User: The target is a DUF6287 domain-containing protein from Streptococcus, possibly just one domain of it, and the binder is an antibody Fv. How does the starting design sit?

Target: MDINAIKNGDFSSIEGKWSNGHGGEDLVFSKDGLIAPEKFKVDLAESEIVNEFLRARYSGPSFGVFIQFIPAGVRIPDETSMDGLISDASDISKDRILYRASFPVHNKPEQFLYRVD

Starting design: VH: EVQLLESGPGLVKPSQTLSLTCTVSGGSVNGRGIMYSWIRQHPGKGLEWIGYIDDEGGFTYNPSLKSRVAMSVDTSKNQFSLTLSSVTAADTAVYYCARLQGIETPKFIWGQGTLVTVSS VL: DIQMTQSPSSLSASVGDRVTIACRASQSVYNRLNWYQQKPGKAPKLLIYASSKNQSGVPSRFSGSGSGTDFTLTISSVRPEDFATYFCQQDFFFTLTFGQGTKVDIK

The two are predicted to dock like this:
């Protein structure tokens, strides 16, 4: 996963299908961006590289949330909330994608998308 | 202790826009891991989630309500708001505002609810 | 869109009865299923989260089970204060969907 290339509109490093394996909505990328689901998009206009991963907008007709593109070997930093510590529960050895509203969901391993084929 | 109070008109005419405001007291409307939501309950029926929003502009609306819904946060007034356009009698319900907070499970802190009747 | 379907829609029970309420999701929600209790004129109260974990202060006579698409709330011995409407709710998808509710009435 090449997050600098993605930030500049080159999605070649993430081309293909990404899934959480639990019946969630799969993402399909071409070299030019998101191609499925058709009505949704990844918007890079205000995207940032933070903590060695890319944060961008993911939107559809009824939602606008953040999406994170997280390279293999990059750990999402721990986050303290009023209810305790939020730690990265993903398989850190793999490239992964996480999309949700802005509250933390990275402590839920079932929410991460991994490359499939 | 955080408390929520709904305010707005109790009666709205068909085709108009319903506008509701929720005032938050005992805590800031801002915060990491905090979402603001509206839920409604039709007379004698179940709960229908309307949407949630945060102070960073993240939002999700119930697809069944489509583009009729808009929500906003006003941090200077410690408030968040709902608008629902083009109302009909089917929009008659008790409207609850709620604050979602929590890591494992979003915990609702509910307002008391306000009845909105859509009638000529 | 994910749909949450409860059964039965209503039931009658006597104090001391075992009550079982089912919730079915149209798609897998993993273990991300919550149960709420609502009494007339009140906002809902969280009972069970993550399919089977009791919220703080919820009596042990309430229990939840299930995963994937099929979930159950059980009241092992109904008390007078348990006559209410019960809702399931999923938080696996970014939308929050409630079941239509199950009313538990006194027999």
């Amino acid at each position: 996963m090449d997050i600098n290339a993605i930030k500049n509109g080159d999605f070649s490093s993430i081309e293909g299908k990404w899934s959480n394996g639990h019946g969630g909505e799969d993402l399909v990328f071409s070299k030019d961006g998101l191609i499925a689901p058709e009505k949704f998009k990844v918007d890079l206009a205000e995207s940032e590289i933070v903590n060695e991963f890319l944060r961008a907008r993911y939107s559809g007709p009824s939602f606008g949330v953040f999406i994170q593109f997280i390279p293999a070997g990059v750990r999402i930093p721990d986050e303290t909330s009023m209810d305790g510590l939020i730690s990265d529960a993903s398989d850190i050895s793999k490239d992964r994608i996480l999309y949700r509203a802005s509250f933390p969901v990275h402590n839920k391993p079932e929410q991460f998308l991994y490359r499939v084929d | 202790e955080v408390q929520l109070l709904e305010s707005g008109p109790g009666l709205v005419k068909p085709s108009q826009t319903l506008s509701l405001t929720c005032t938050v007291s005992g805590g800031s409307v801002n915060g990491r891991g905090i979402m603001y939501s509206w839920i409604r309950q039709h007379p004698g029926k179940g709960l229908e989630w309307i949407g949630y929003i945060d102070d960073e502009g993240g939002f999700t609306y119930n697809p069944s309500l489509k583009s009729r819904v808009a929500m906003s946060v006003d941090t200077s007034k410690n408030q968040f708001s709902l608008t629902l356009s083009s109302v009909t009698a089917a929009d008659t319900a008790v409207y609850y505002c709620a604050r979602l907070q929590g890591i494992e499970t979003p915990k609702f802190i509910w307002g008391q609810g306000t009845l909105v009747t859509v009638s000529s | 869109d994910i749909q949450m379907t409860q059964s039965p829609s209503s039931l009658s029970a006597s104090v001391g009865d075992r009550v079982t309420i089912a919730c079915r999701a149209s798609q897998s929600v993993y273990n991300r299923l919550n149960w709420y209790q609502q009494k007339p004129g009140k906002a809902p109260k969280l009972l069970i989260y993550a399919s089977s974990k009791n919220q703080s202060g919820v009596p042990s006579r309430f229990s939840g089970s299930g995963s994937g698409t099929d979930f159950t709330l059980t009241i092992s011995s109904v008390r007078p204060e348990d006559f209410a409407t019960y809702f399931c709710q999923q938080d696996f998808f970014f939308t929050l969907t409630f079941g239509q509710g199950t009313k538990v009435d006194i027999k």

Advisor: These structures and binding effects, however plausible, are computed rather than measured. Numbering is sequential along each chain.

Heavy-chain CDR-H2 runs alongside target S62, F63 and G64, pairing backbone to backbone. In CDR-H1, R32 forms a salt bridge with target E79, while I103 of CDR-H3 rests on target S81 and I86. Light-chain aromatics cover target H22, G24, Y99, E110 and Q111.

User: Light-chain Y30 lies against target H22 and E110, and light-chain F92 against E110 and Q111. How would binding shift with Y30F+F92W?

Advisor: It would likely weaken greatly. The variant has no reliable predicted placement, so its contacts offer no explanation. Either the missing hydroxyl or the larger ring could be responsible, and the starting design remains the incumbent.

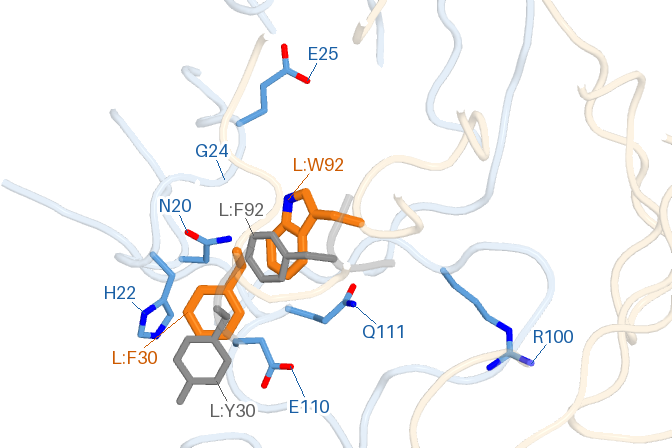
Light-chain Y30F+F92W near target H22, E110 and Q111, with old side chains gray, new ones orange and target residues blue. Throughout, dashed lines are the polar contacts of just the one model drawn; the text goes by what most predictions agree on, which may be fewer bonds.

User: Heavy-chain Y61 makes a backbone hydrogen bond with target S62. What would you expect Y61S to do?

Advisor: Probably weaken binding severely, with no trustworthy pose emerging. Serine has the same backbone groups, so the tyrosine ring may help hold that backbone in position.

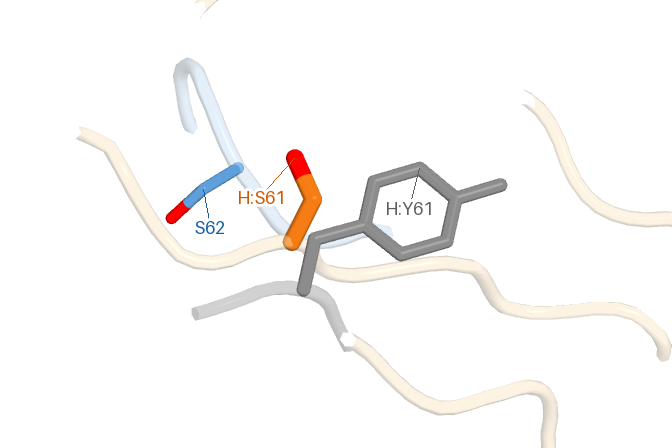
Heavy-chain Y61S near target S62, with the variant overlaid on the earlier pose.

User: Heavy-chain F59 covers target F63 and G64 and pairs with the G64 backbone. Tighter or looser after F59I?

Advisor: Much looser, by prediction, and the binder's placement becomes uncertain. Isoleucine is hydrophobic too, but its branched shape may be a poor substitute for a flat ring over a glycine.

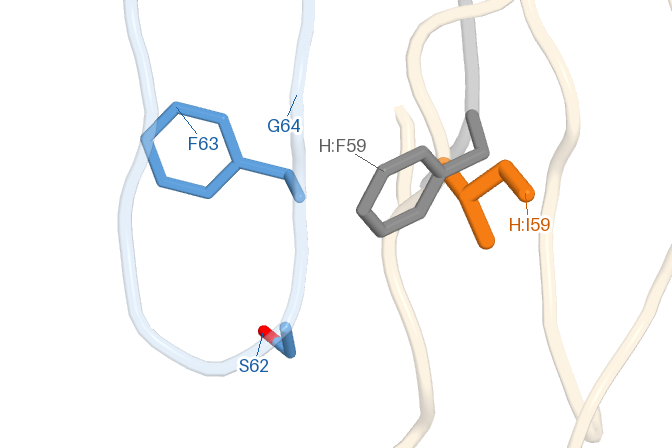
Heavy-chain F59I near target S62, F63 and G64, superimposed on the earlier pose.

User: Is heavy-chain F59M, at that same contact, harmful or helpful?

Advisor: Very harmful in the prediction, again without a dependable pose. Neither a branched nor a flexible hydrophobic side chain substitutes, which suggests a need for an aromatic face.

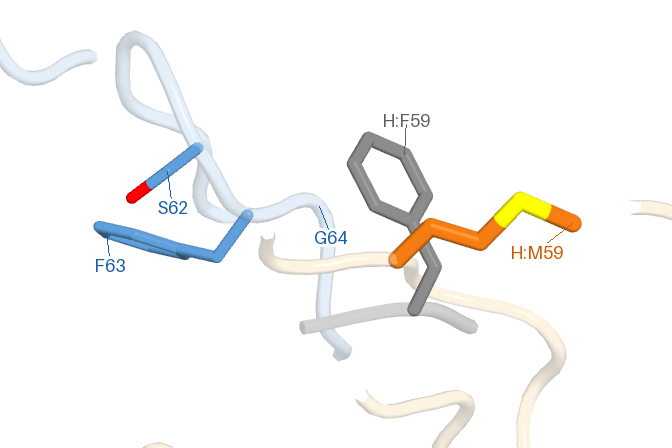
Heavy-chain F59M beside target S62, F63 and G64, overlaid on the earlier pose.

User: Heavy-chain G58 grazes target R57 and G64, and heavy-chain G102 grazes D83. With G58Y+G102K, does the binder become less sticky?

Advisor: Yes, it is predicted to be far less sticky, and it cannot be placed with confidence. Added bulk could crowd either site or alter a loop's shape, but the two effects cannot be separated.

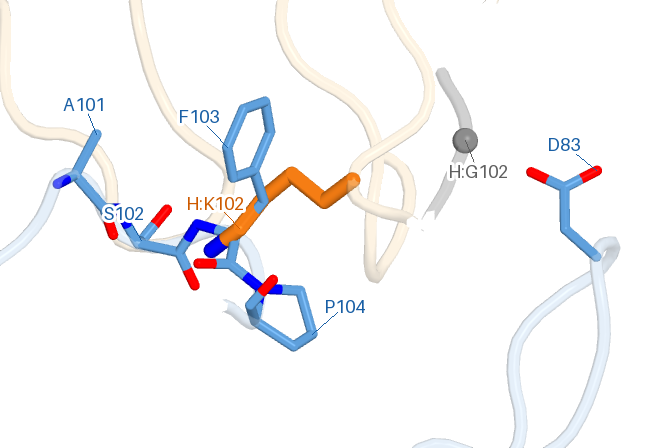
Heavy-chain G102K near target D83, S102 and F103, with the variant set on the earlier pose.

User: Light-chain F94 nestles against target F63 and Y99. How would binding shift with heavy-chain G58P + light-chain F94Y?

Advisor: It would likely weaken sharply, with no credible arrangement found. Proline restricts the backbone, and tyrosine brings a hydroxyl to an aromatic patch. Either might be the problem.

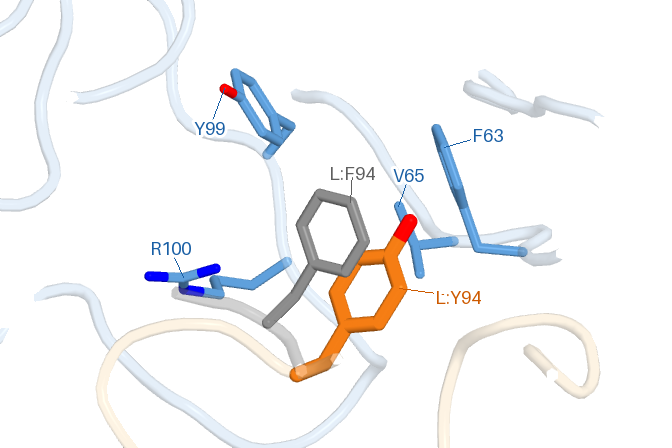
Light-chain F94Y near target F63, V65 and Y99, superimposed on the earlier pose.

User: Heavy-chain G33 only brushes target F103 and P104, while heavy-chain F59 covers F63 and G64. What would you expect from G33K+F59W?

Advisor: Probably stronger binding, making this variant the incumbent. K33 forms a salt bridge with target E79 and lies along S81, I86 and F103. W59 keeps the backbone pairing with G64 and extends its coverage to S62. Nearby, heavy-chain D54 trades a hydrogen bond to target S102 for a salt bridge with R100. Complementary charge and a broader ring are both plausible benefits, though neither replacement is isolated.

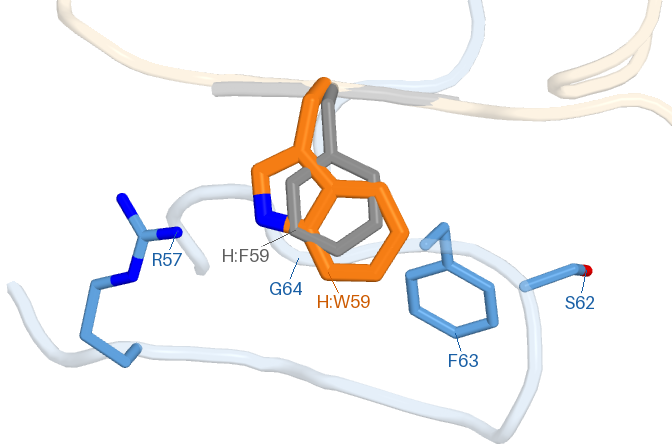
Heavy-chain F59W beside target S62, F63 and G64.

User: In this incumbent, heavy-chain T60 touches target F63. Heavy-chain I103 sits against D83, G84 and I86, with a backbone hydrogen bond to K108. Tighter or looser after T60I+I103K?

Advisor: Looser, according to the prediction. I60 reaches target V65 as well as F63, but K103 retains only I86, and heavy-chain G102 loses its backbone bond to D83. The poorer CDR-H3 fit may be the cause, although the pairing leaves that uncertain.

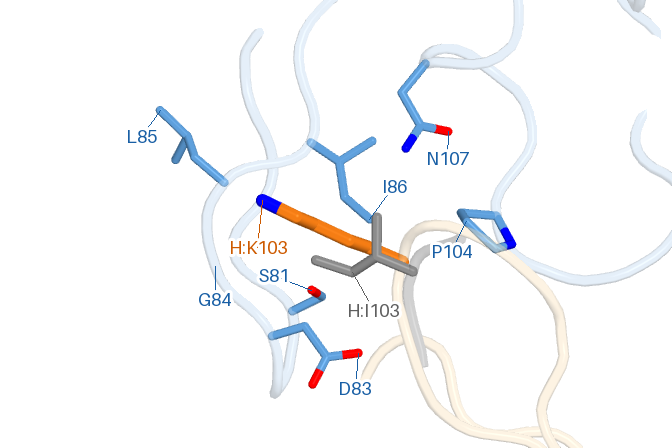
Heavy-chain I103K near target D83, G84 and I86.

User: Is heavy-chain I103Q alone harmful or helpful?

Advisor: Harmful, as modelled. Glutamine touches target S81, I86 and P104, giving up D83, G84 and the bond to K108. Both polar substitutes lose those contacts, suggesting that a compact hydrophobic side chain seats this loop better.

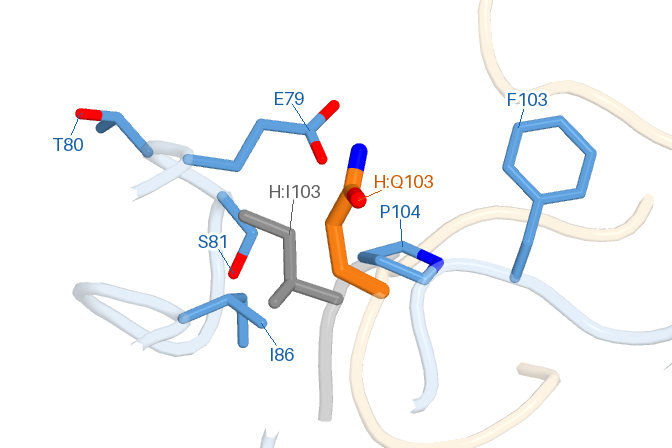
Heavy-chain I103Q near target S81, I86 and P104, with the old binder overlaid on the new pose.

User: Light-chain D91 hydrogen-bonds through its backbone to target S102. Does D91K make the binder less sticky?

Advisor: Yes, much less sticky in the prediction. K91 makes no lasting target contact, and heavy-chain D54 loses its salt bridge with R100. Reversing the charge may be unfavorable on a face that presents target R100 and K108.

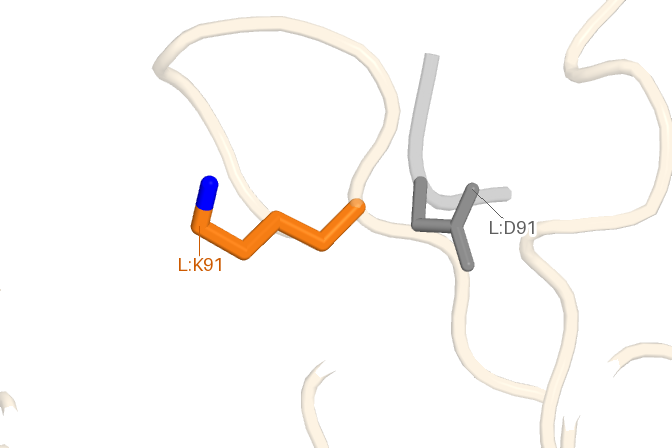
Light-chain D91K, with no target residue close enough to be drawn.

User: Light-chain F92 rests on target E110 and Q111, its backbone bonded to Q111. How would binding shift with F92Y?

Advisor: It would likely weaken a great deal. Y92 merely skims target N20 and Q111, and the backbone bond disappears. There may be little room beyond the phenylalanine ring, which would also fit the earlier variant containing F92W.

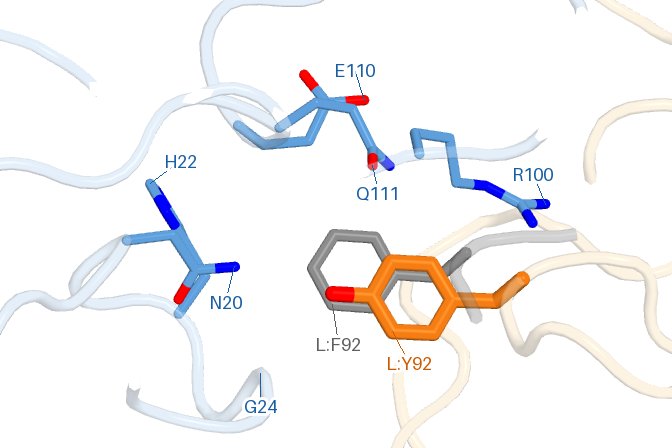
Light-chain F92Y near target N20, E110 and Q111.

User: What would you expect from light-chain Y30R, replacing the ring against target H22 and E110?

Advisor: Probably far weaker binding. Arginine hardly reaches either residue and forms no salt bridge with E110, while light-chain R32 loses its contact with target K108. The ring's shape seems more useful here than an opposite charge.

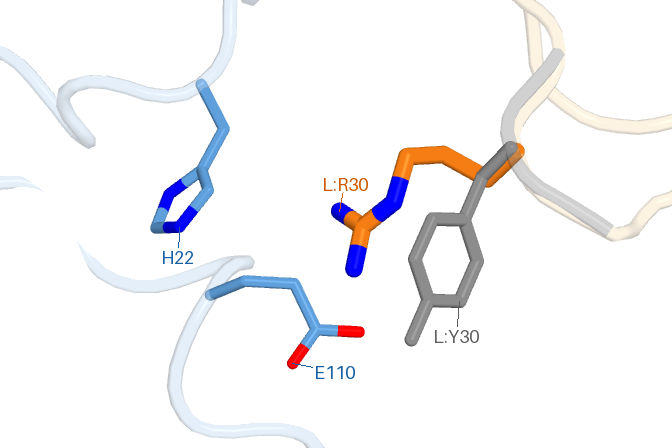
Light-chain Y30R near target H22 and E110, with the old binder superimposed on the new pose.

User: Tighter or looser after light-chain Y30H at that site?

Advisor: Looser by prediction, though less drastically than with arginine. H30 touches and hydrogen-bonds to target H22 but loses E110. The smaller ring may be unable to span both, so the incumbent keeps tyrosine.

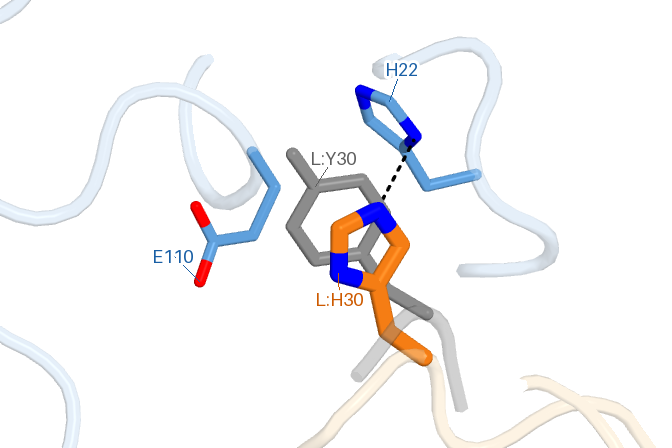
Light-chain Y30H beside target H22 and E110.

User: Heavy-chain G58 now has only glancing contact with target G64 and V65. Is G58E harmful or helpful?

Advisor: Helpful, the prediction indicates, and it joins the incumbent. Glutamate lies against target V65, F66 and S102, hydrogen-bonding to the backbones of F66 and S102 and to the S102 side chain. Heavy-chain K33 shifts from target I86 and F103 toward A101 and S102. The carboxylate probably ties the target strand and neighboring loop to the binder in a way that the earlier tyrosine and proline could not.

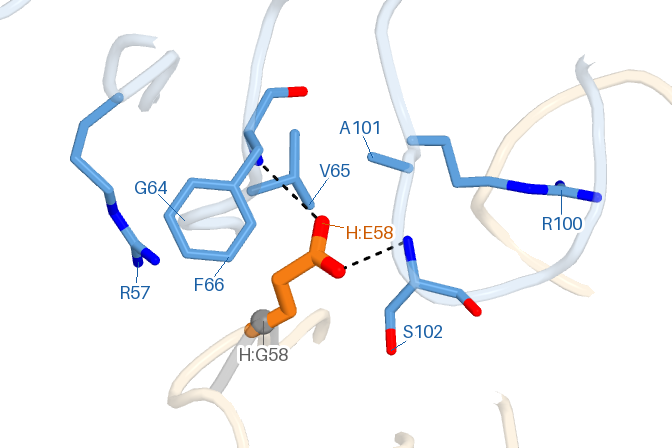
Heavy-chain G58E among target V65, F66 and S102.

User: Heavy-chain T60 still touches target F63, and heavy-chain E104 just brushes K108. Does T60V+E104Y make the binder less sticky?

Advisor: No, predicted stickiness is about equal, so the incumbent stays. V60 keeps F63 and Y104 leans on K108, but the salt bridge between heavy-chain E56 and target R55 is lost, as is the bond from heavy-chain G102 to D83. Gains and losses may cancel.

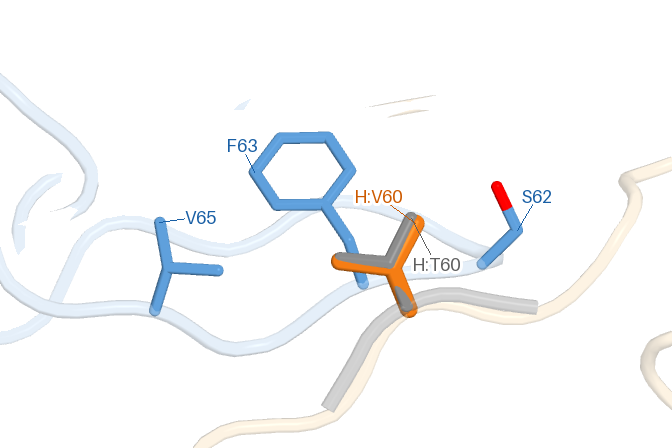
Heavy-chain T60V near target S62, F63 and V65.

User: How would binding shift with heavy-chain T60V alone, against that same F63?

Advisor: It would probably strengthen, and this becomes the incumbent. Valine keeps the F63 contact, while heavy-chain R32 regains its salt bridge with target E79. Swapping a hydroxyl for a methyl likely suits the neighboring aromatic ring. The comparison also suggests that E104Y offsets this benefit in the paired variant.

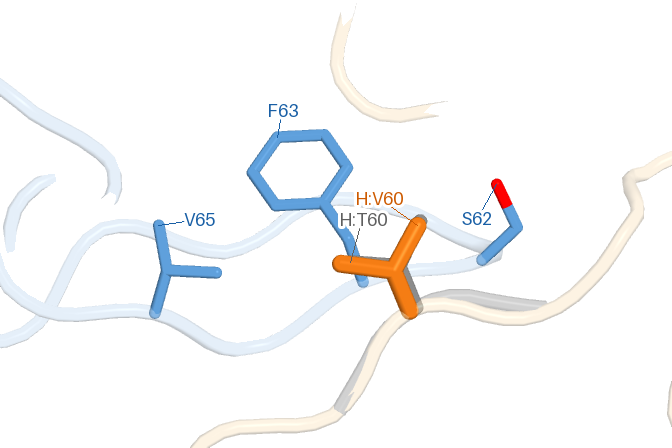
Heavy-chain T60V beside target F63, with S62 and V65 nearby.

User: Heavy-chain I34 lightly touches target M82 and S102. What would you expect I34L to do?

Advisor: Probably nothing appreciable to binding. Leucine settles against M82, but this exchange of similar hydrophobic side chains brings no clear advantage and is not carried forward.

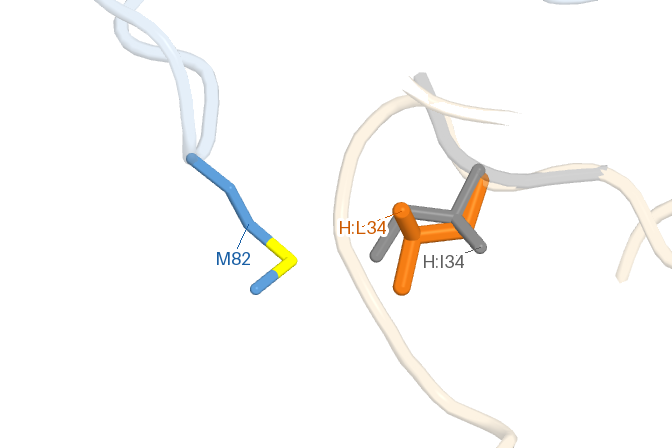
Heavy-chain I34L next to target M82.

User: Which design is best overall?

Advisor: The incumbent carrying heavy-chain G33K+G58E+F59W+T60V, with the light chain unchanged. Its interface is confidently modelled, and its predicted binding is far better than the starting design's.

Final design: VH: EVQLLESGPGLVKPSQTLSLTCTVSGGSVNGRKIMYSWIRQHPGKGLEWIGYIDDEGEWVYNPSLKSRVAMSVDTSKNQFSLTLSSVTAADTAVYYCARLQGIETPKFIWGQGTLVTVSS VL: DIQMTQSPSSLSASVGDRVTIACRASQSVYNRLNWYQQKPGKAPKLLIYASSKNQSGVPSRFSGSGSGTDFTLTISSVRPEDFATYFCQQDFFFTLTFGQGTKVDIK

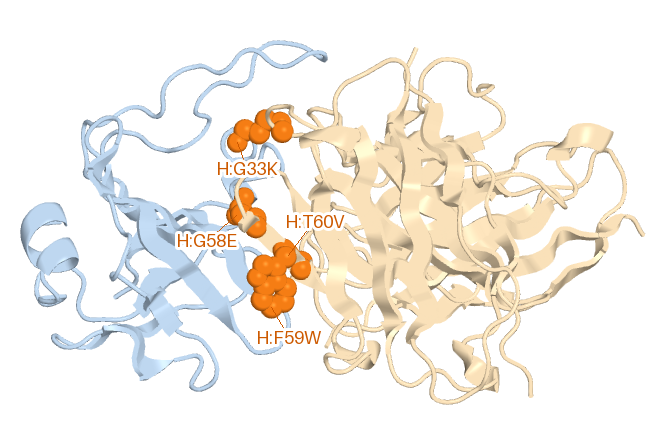
The whole final complex, with the target pale blue, the binder pale orange and side chains that differ from the start shown as orange spheres.

User: What does this target want from a binder?

Advisor: The predictions favor a heavy-chain CDR-H2 paired with the backbone of target S62 and G64. They favor an aromatic at heavy-chain 59, valine at 60 against target F63, tyrosine retained at 61, and glutamate at 58 to bond with target F66, A101 and S102. Positive heavy-chain R32 and K33 complement target E79, though K33 and W59 are supported only as a pair. Hydrophobic heavy-chain I103 suits target D83, G84 and I86.

On the light chain, they favor keeping Y30 across target H22 and E110, D91 near R100, and F92 against G24 and Q111. F94 covers the patch around target F63, V65 and Y99, although its only replacement comes in a pair.

They disfavor non-aromatic side chains at heavy-chain 59, serine at 61 and long polar side chains at 103. On the light chain, they argue against arginine or histidine at 30, charge reversal at 91 and even an added hydroxyl at 92.